User: What chemical problem does this site on the ATP-dependent Clp protease adaptor ClpS, from a Rhodothermales bacterium, pose for a 71-residue minibinder?

The target sequence is: MRMEEQIAVAVEVDEAPEEGVALGAPWFVILFNDEIHSFDEVVLQVMKATGCSMRRAASLTLKAHNSGQAGVYSGDIGECVRVQAVLSEIALRTELRG

The starting design is: FRGFDVDSPEGQALGREFMRRGTELLAAEEEAEDDEERRAEIDRRWDPLLELLPELIRMSLEARARRRAAA

Co-folded model of the target and the binder:
């Protein structure tokens, strides 16, 4: 018997984002390849923007390099705009898709 | 993108090899789809590349810092 069933506690935590697998996240950040940036600087910036591991950042950077573009983040629009802003710090080309 | 921004010919060759092998592994991951044994094998092949990656990154940061100091 579940007496106090509903948990109506508003958790104040906002600094604990989830992994990159986001069910129900309708927005995506697309990173485009260019001939200006070095591979290493893109890897580092993707890590900074998304918080992902170096392996994942290198994988995403390779995908963008090889295919011309890669989706590097998914989430709500506010999160995606923040990620896009960080990528833009070094003038990377990105697109927000929703 | 350009390759890794490193100064030495050895670093440049290592950077090219990283990108070549990483590309092969990404393609292999796509072919494996949900085959857990193939994916586990591919993950093991990533290990040596992941050991190289921090070194390549360090080399590139040092090269960039040296060029800025010379400017």
């Amino acid at each position: 018997m579940r007496m106090e069933e509903q948990i109506a506690v508003a958790v104040e935590v906002d600094e604990a984002p989830e992994e990159g697998v986001a069910l129900g996240a309708p927005w995506f950040v697309i990173l485009f390849n260019d001939e200006i940036h070095s591979f290493d600087e893109v890897v580092l910036q993707v890590m900074k923007a998304t918080g992902c591991s170096m392996r994942r950042a290198a994988s995403l950077t390779l995908k963008a390099h090889n295919s011309g573009q890669a989706g590097v983040y998914s989430g709500d629009i506010g999160e995606c705009v923040r990620v896009q802003a960080v990528l833009s710090e070094i003038a990377l080309r990105t697109e927000l898709r929703g | 993108f350009r390759g890794f921004d490193v100064d030495s010919p050895e670093g440049q060759a290592l950077g090219r090899e990283f990108m070549r092998r990483g590309t092969e592994l990404l393609a292999a991951e796509e072919e494996a789809e949900d085959d857990e044994e193939r994916r586990a094998e591919i993950d093991r092949r990533w290990d040596p590349l992941l050991e190289l990656l921090p070194e390549l990154i360090r080399m590139s940061l040092e090269a960039r810092a040296r060029r800025r100091a010379a400017a």

Expert: The site mixes acidic, basic and greasy groups, so a binder has to cover nonpolar surface without stranding charges or hydrogen-bonding partners. The target presents a polar loop from N33 to S38, exposed F39 beside acidic D40, and a helical face carrying M54, R55, L62 and H65. The starting binder meets these with an N-terminal loop and two helices. All structures and binding effects here are computed, not measured, and may be mistaken.

User: Taking the best design so far as the parent each time, how does M19F/D35S fare?

Expert: It scores below the parent. In the binder's first helix, F19 lies against the same target residues as M19 did: F39, L62 and H65. Loop position 35 has no lasting contact either way. A rigid ring may fit less comfortably than flexible methionine, but the substitutions are not tested separately.

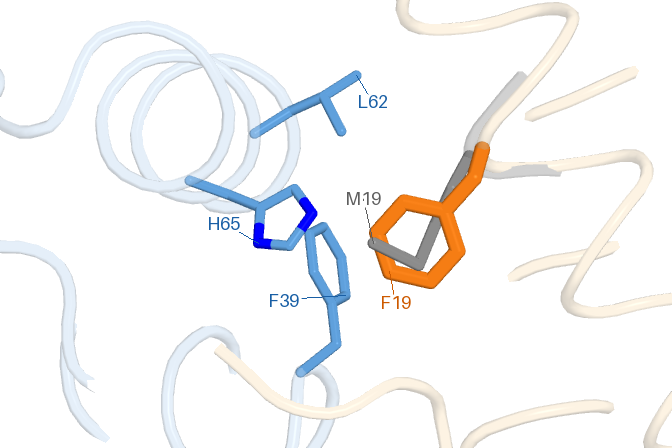
M19F is shown beside target F39, L62 and H65, with the old side chain gray, the new one orange and the target's residues blue. Throughout, dashed lines are the polar contacts of just the one model drawn; a bond that most other predictions lack is treated as absent in the text.

User: What about I57K/S60E, in the second helix?

Expert: Computed binding goes down. K57 forms a salt bridge with target D40 but gives up isoleucine's packing against M54. E60 replaces serine's hydrogen bond to D40 with a nearby negative charge. Repulsion and lost packing plausibly outweigh the new bridge.

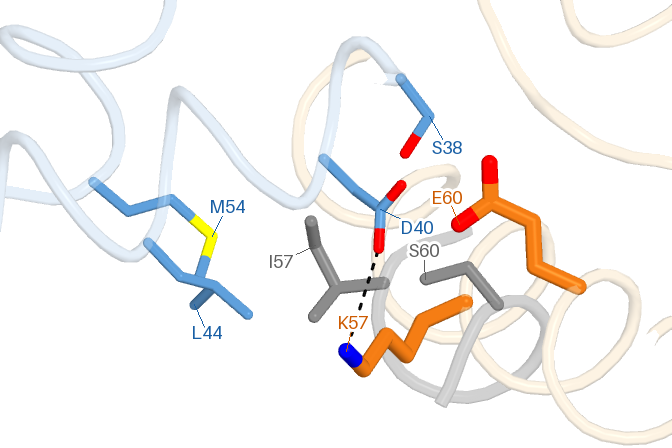
I57K/S60E is shown with target S38, D40, L44 and M54.

User: And F1L/L61W?

Expert: This candidate scores below the parent. The binder's N-terminal F1 nestles among target L31, V42, T61, A64 and H65, while its backbone hydrogen-bonds to N33, D34 and H65. Leucine keeps those bonds but loses L31, T61 and A64, suggesting a shallower fit. Binder W61 only touches target L44, as leucine did.

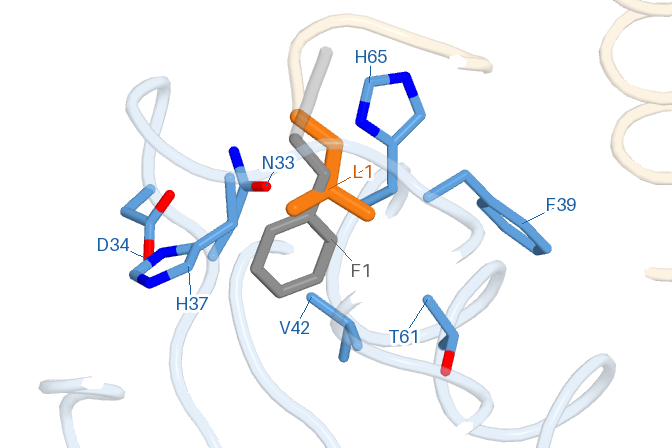
F1L is shown among target N33, D34, H37, F39, V42, T61 and H65.

User: What happens with F1S/L26G?

Expert: Computed binding stays about level, and the parent is kept. Serine loses the ring's packing but retains the backbone bonds and adds a hydrogen bond to target H65. G26, in the first helix, gives up target L62 and K63. New salt bridges, from binder R2 to target E41 and binder E30 to target K63, may compensate.

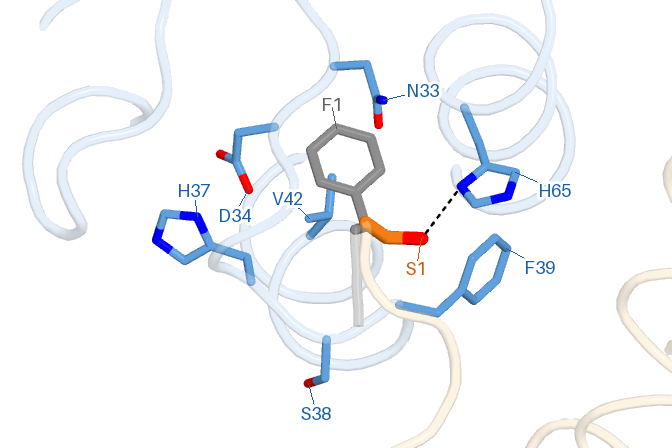
F1S is shown near target N33, D34, F39, V42 and H65.

User: How does F4M/E29V compare?

Expert: It scores below the parent. In the binder's opening loop, M4 still covers target F39 and D40. V29, in the first helix, cannot replace glutamate's salt bridge to target R55, and the bridge from binder R64 to D40 also disappears. Lost charge pairing is a likely cost, though methionine may contribute.

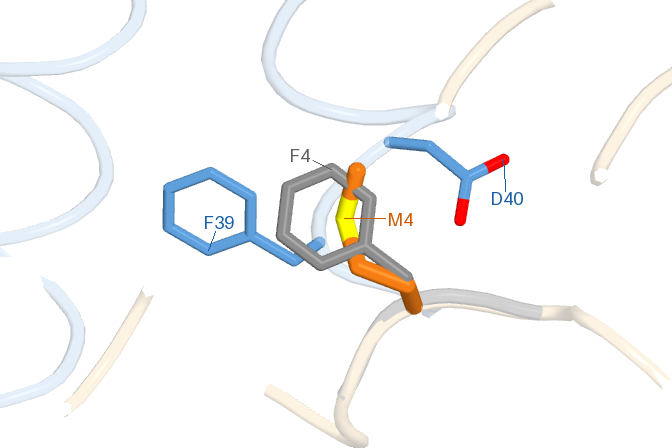
F4M is shown against target F39 and D40.

User: What does R2K/S60A do?

Expert: Computed binding goes up, and this candidate becomes the parent. K2 preserves arginine's backbone pairing with target H37 and F39, while its packing shifts from S38 to H37. A60 loses the hydrogen bond to target D40 but still rests against it. Alanine's preference for helices might help, since the contacts show no obvious gain.

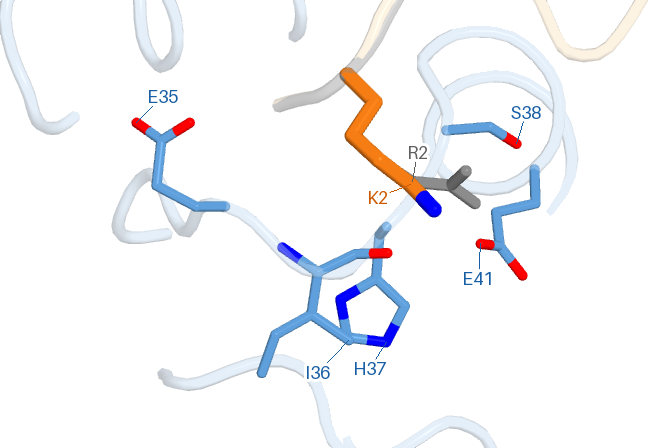
R2K is shown beside target E35, I36, H37, S38 and E41.

User: What about L50F/L61A?

Expert: The candidate scores about even with the parent, which stays. In the second helix, F50 leans on target R55 just as leucine did, and A61 gives up only a glancing touch on target L44. A salt bridge from binder D43 to R55 is lost, with no clear net cost.

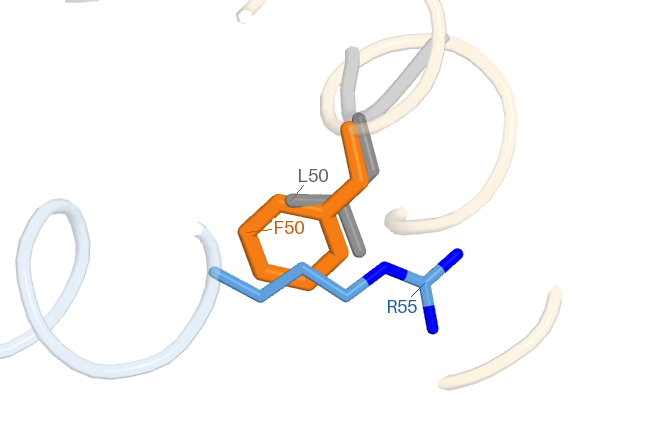
L50F is shown next to target R55.

User: And G3M/F4V?

Expert: Computed binding drops sharply. The backbone of binder G3 hydrogen-bonds to that of target F39, whereas M3 loses this bond and merely brushes S38 and F39. V4 still meets F39 and D40 with a smaller side chain. Glycine may permit a close approach that methionine obstructs, although valine could share the blame.

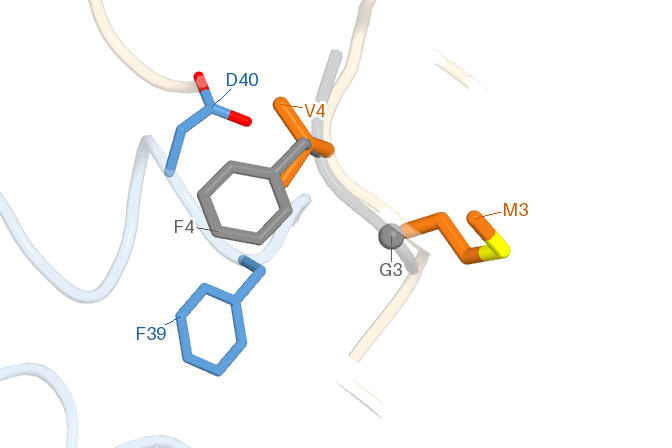
G3M/F4V is shown with target F39 and D40.

User: What does A63S do alone?

Expert: It scores above the parent and is carried forward. Neither residue at this position in the second helix touches the target consistently, and binder I57 loses its packing on target D40 and V43. The contacts do not explain the gain.

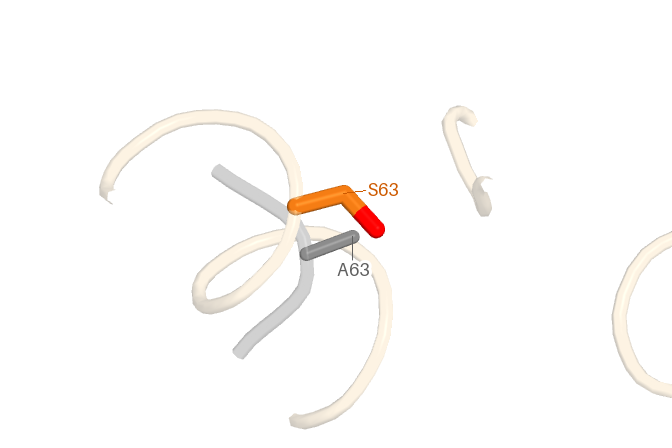
A63S is shown, with no target residue close enough to draw.

User: How does F1I fare?

Expert: Computed binding goes down. Isoleucine holds the terminal backbone bonds and touches target S38, F39, V42 and H65, but no longer reaches L31, T61 or A64. This lone substitution suggests that a branched hydrophobic group fills the pocket less well than the ring.

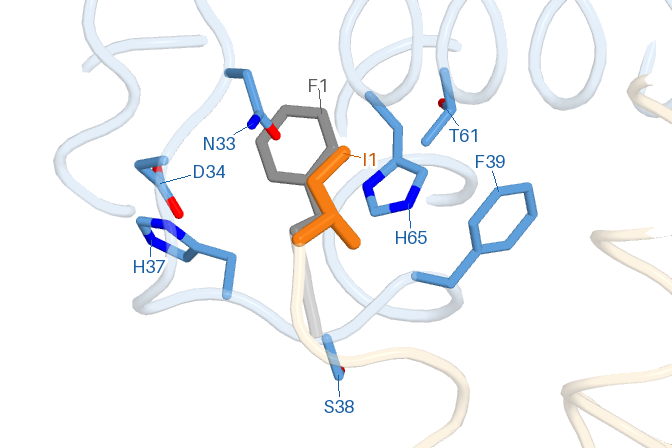
F1I is shown among target N33, D34, H37, S38, F39, T61 and H65.

User: And F1M/R64P?

Expert: That pair scores far below the parent. Binder M1 reaches target T61 and A64, though not L31. P64 removes the salt bridge to target D40, and proline, lacking a backbone NH, may also distort the second helix. Either substitution could drive the loss.

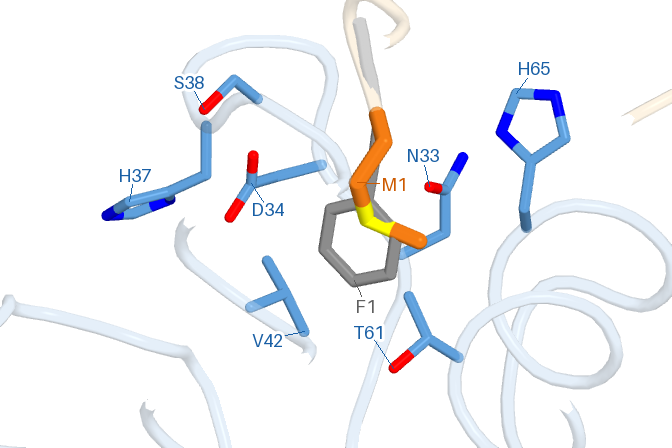
F1M is shown with target N33, D34, V42, T61 and H65.

User: What comes of F1E/A60L?

Expert: Computed binding falls steeply. The complex has no reliable predicted arrangement, so the new contacts are unknown. Glutamate would bring negative charge to a largely nonpolar pocket near target D34, and leucine might crowd target D40, but both ideas are conjecture.

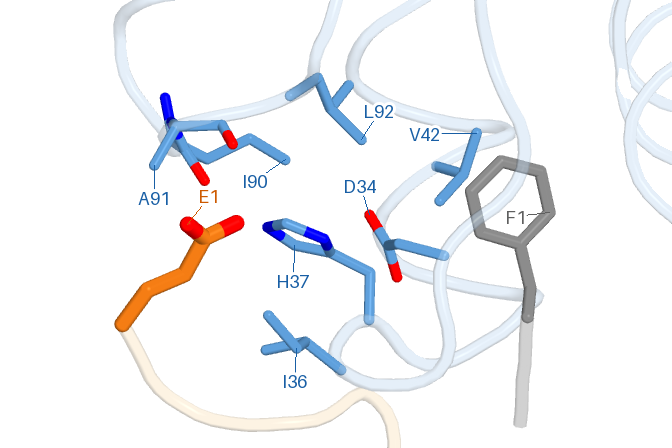
F1E is laid onto the earlier design's pose, near target D34, I36, H37, V42 and L92.

User: What about F1A?

Expert: It scores far below the parent. The terminal backbone bonds survive, but alanine packs only against target F39, so the empty pocket is the likely cost. Serine is small too, but its level result comes with an extra hydrogen bond, a second substitution and new salt bridges, in a different parent.

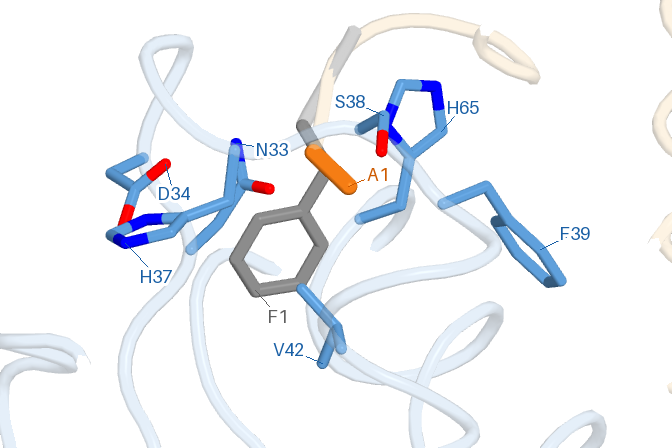
F1A is shown near target N33, D34, F39, V42 and H65.

User: How does R39W/L61A do?

Expert: Computed binding rises, making this the new parent. Binder position 39, in the second helix, has no stable target contact before or after, and A61 sheds the faint touch on target L44. Binder L26 gains packing on target S59, perhaps through a small shift of the helices. Neither substitution can be credited alone.

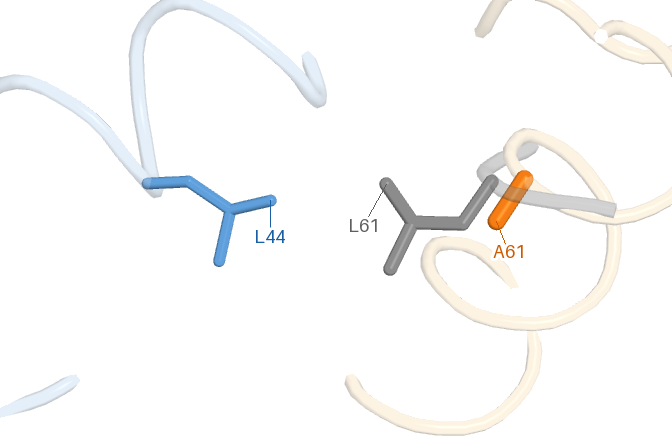
L61A is shown beside target L44.

User: And L26M/D43F?

Expert: The candidate scores well below the parent, a large loss. M26 keeps target L62 and K63 but loses S59. F43, in the second helix, only grazes target R55, where aspartate made a salt bridge. R55 also loses its bridge to binder E29 and its packing with binder W46. The D43 bridge disappears without clear cost in L50F/L61A, so the wider disruption may matter more.

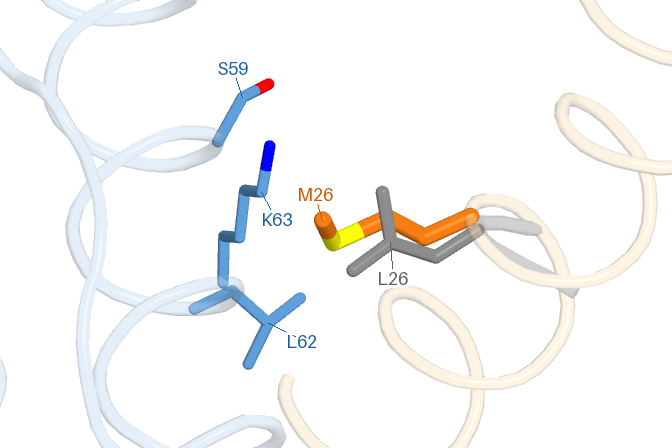
L26M is shown with target S59, L62 and K63, the old binder laid onto the new pose.

User: What happens with K2R?

Expert: Computed binding is essentially unchanged, so lysine stays. Arginine keeps the backbone pairing with target H37 and F39, adds a hydrogen bond to the I36 backbone, and packs on S38 instead of H37. Both basic residues seem to fit, which hints that S60A supplies the gain in R2K/S60A.

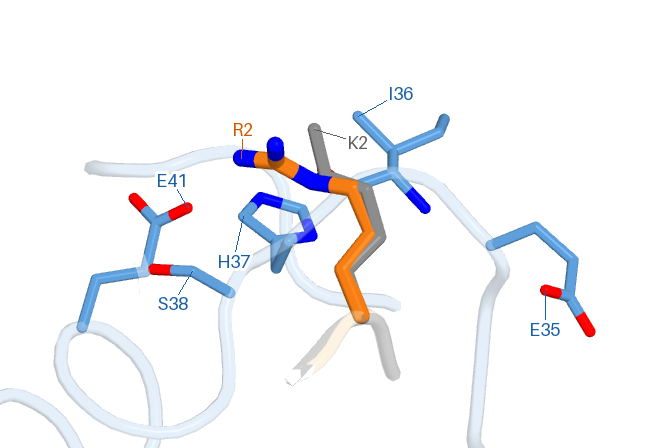
K2R is shown beside target E35, I36, H37, S38 and E41.

User: What about F18K/R64K?

Expert: Computed binding goes down a long way. F18, in the binder's first helix, lies against target F39, and lysine abandons that contact. K64 trades the D40 salt bridge for one to target E41 and a hydrogen bond to S38. Uncovering F39 is a plausible cost, though the shifted bridge may also matter.

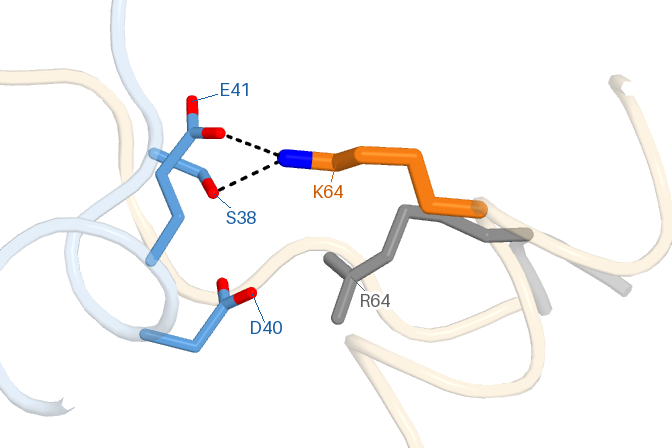
R64K is shown with target S38, D40 and E41.

User: Which design comes out best overall?

Expert: The R39W/L61A candidate, which carries R2K/R39W/S60A/L61A/A63S relative to the start. It scores far above the starting design, and its interface is predicted with confidence.

Its sequence is: FKGFDVDSPEGQALGREFMRRGTELLAAEEEAEDDEERWAEIDRRWDPLLELLPELIRMAAESRARRRAAA

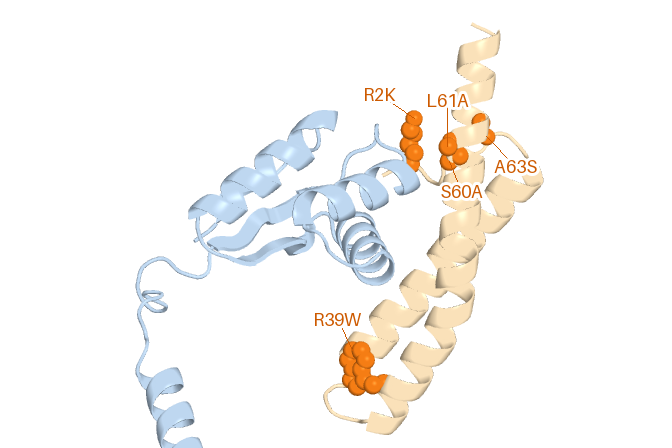
The final complex shows the target in pale blue and the binder in pale orange, with side chains that differ from the start as orange spheres.

User: So what does this target want from a binder?

Expert: The predictions favor an N-terminal phenylalanine reaching target L31, V42, T61 and A64, with its backbone bonded to N33, D34 and H65. Lysine or arginine suits binder position 2, and glycine at 3 allows backbone pairing with target F39. Binder F4, F18 and M19 give F39 a hydrophobic cover, while L26 meets target L62, and L53 and I57 meet M54.

Around that core, the favored design surrounds target R55 with acidic E29 and D43 and nonpolar W46 and L50. It faces target D40 with a small residue at 60 and arginine at 64. Binder positions 39, 61 and 63 change in improved candidates without gripping the target, so they teach little about interface chemistry.

The predictions argue against alanine or isoleucine in place of F1. With less certainty, because the evidence comes from paired substitutions, they also disfavor bulk at 3, charge at 18 or 57, an acid beside target D40, proline at 64, and stripping R55 of its partners.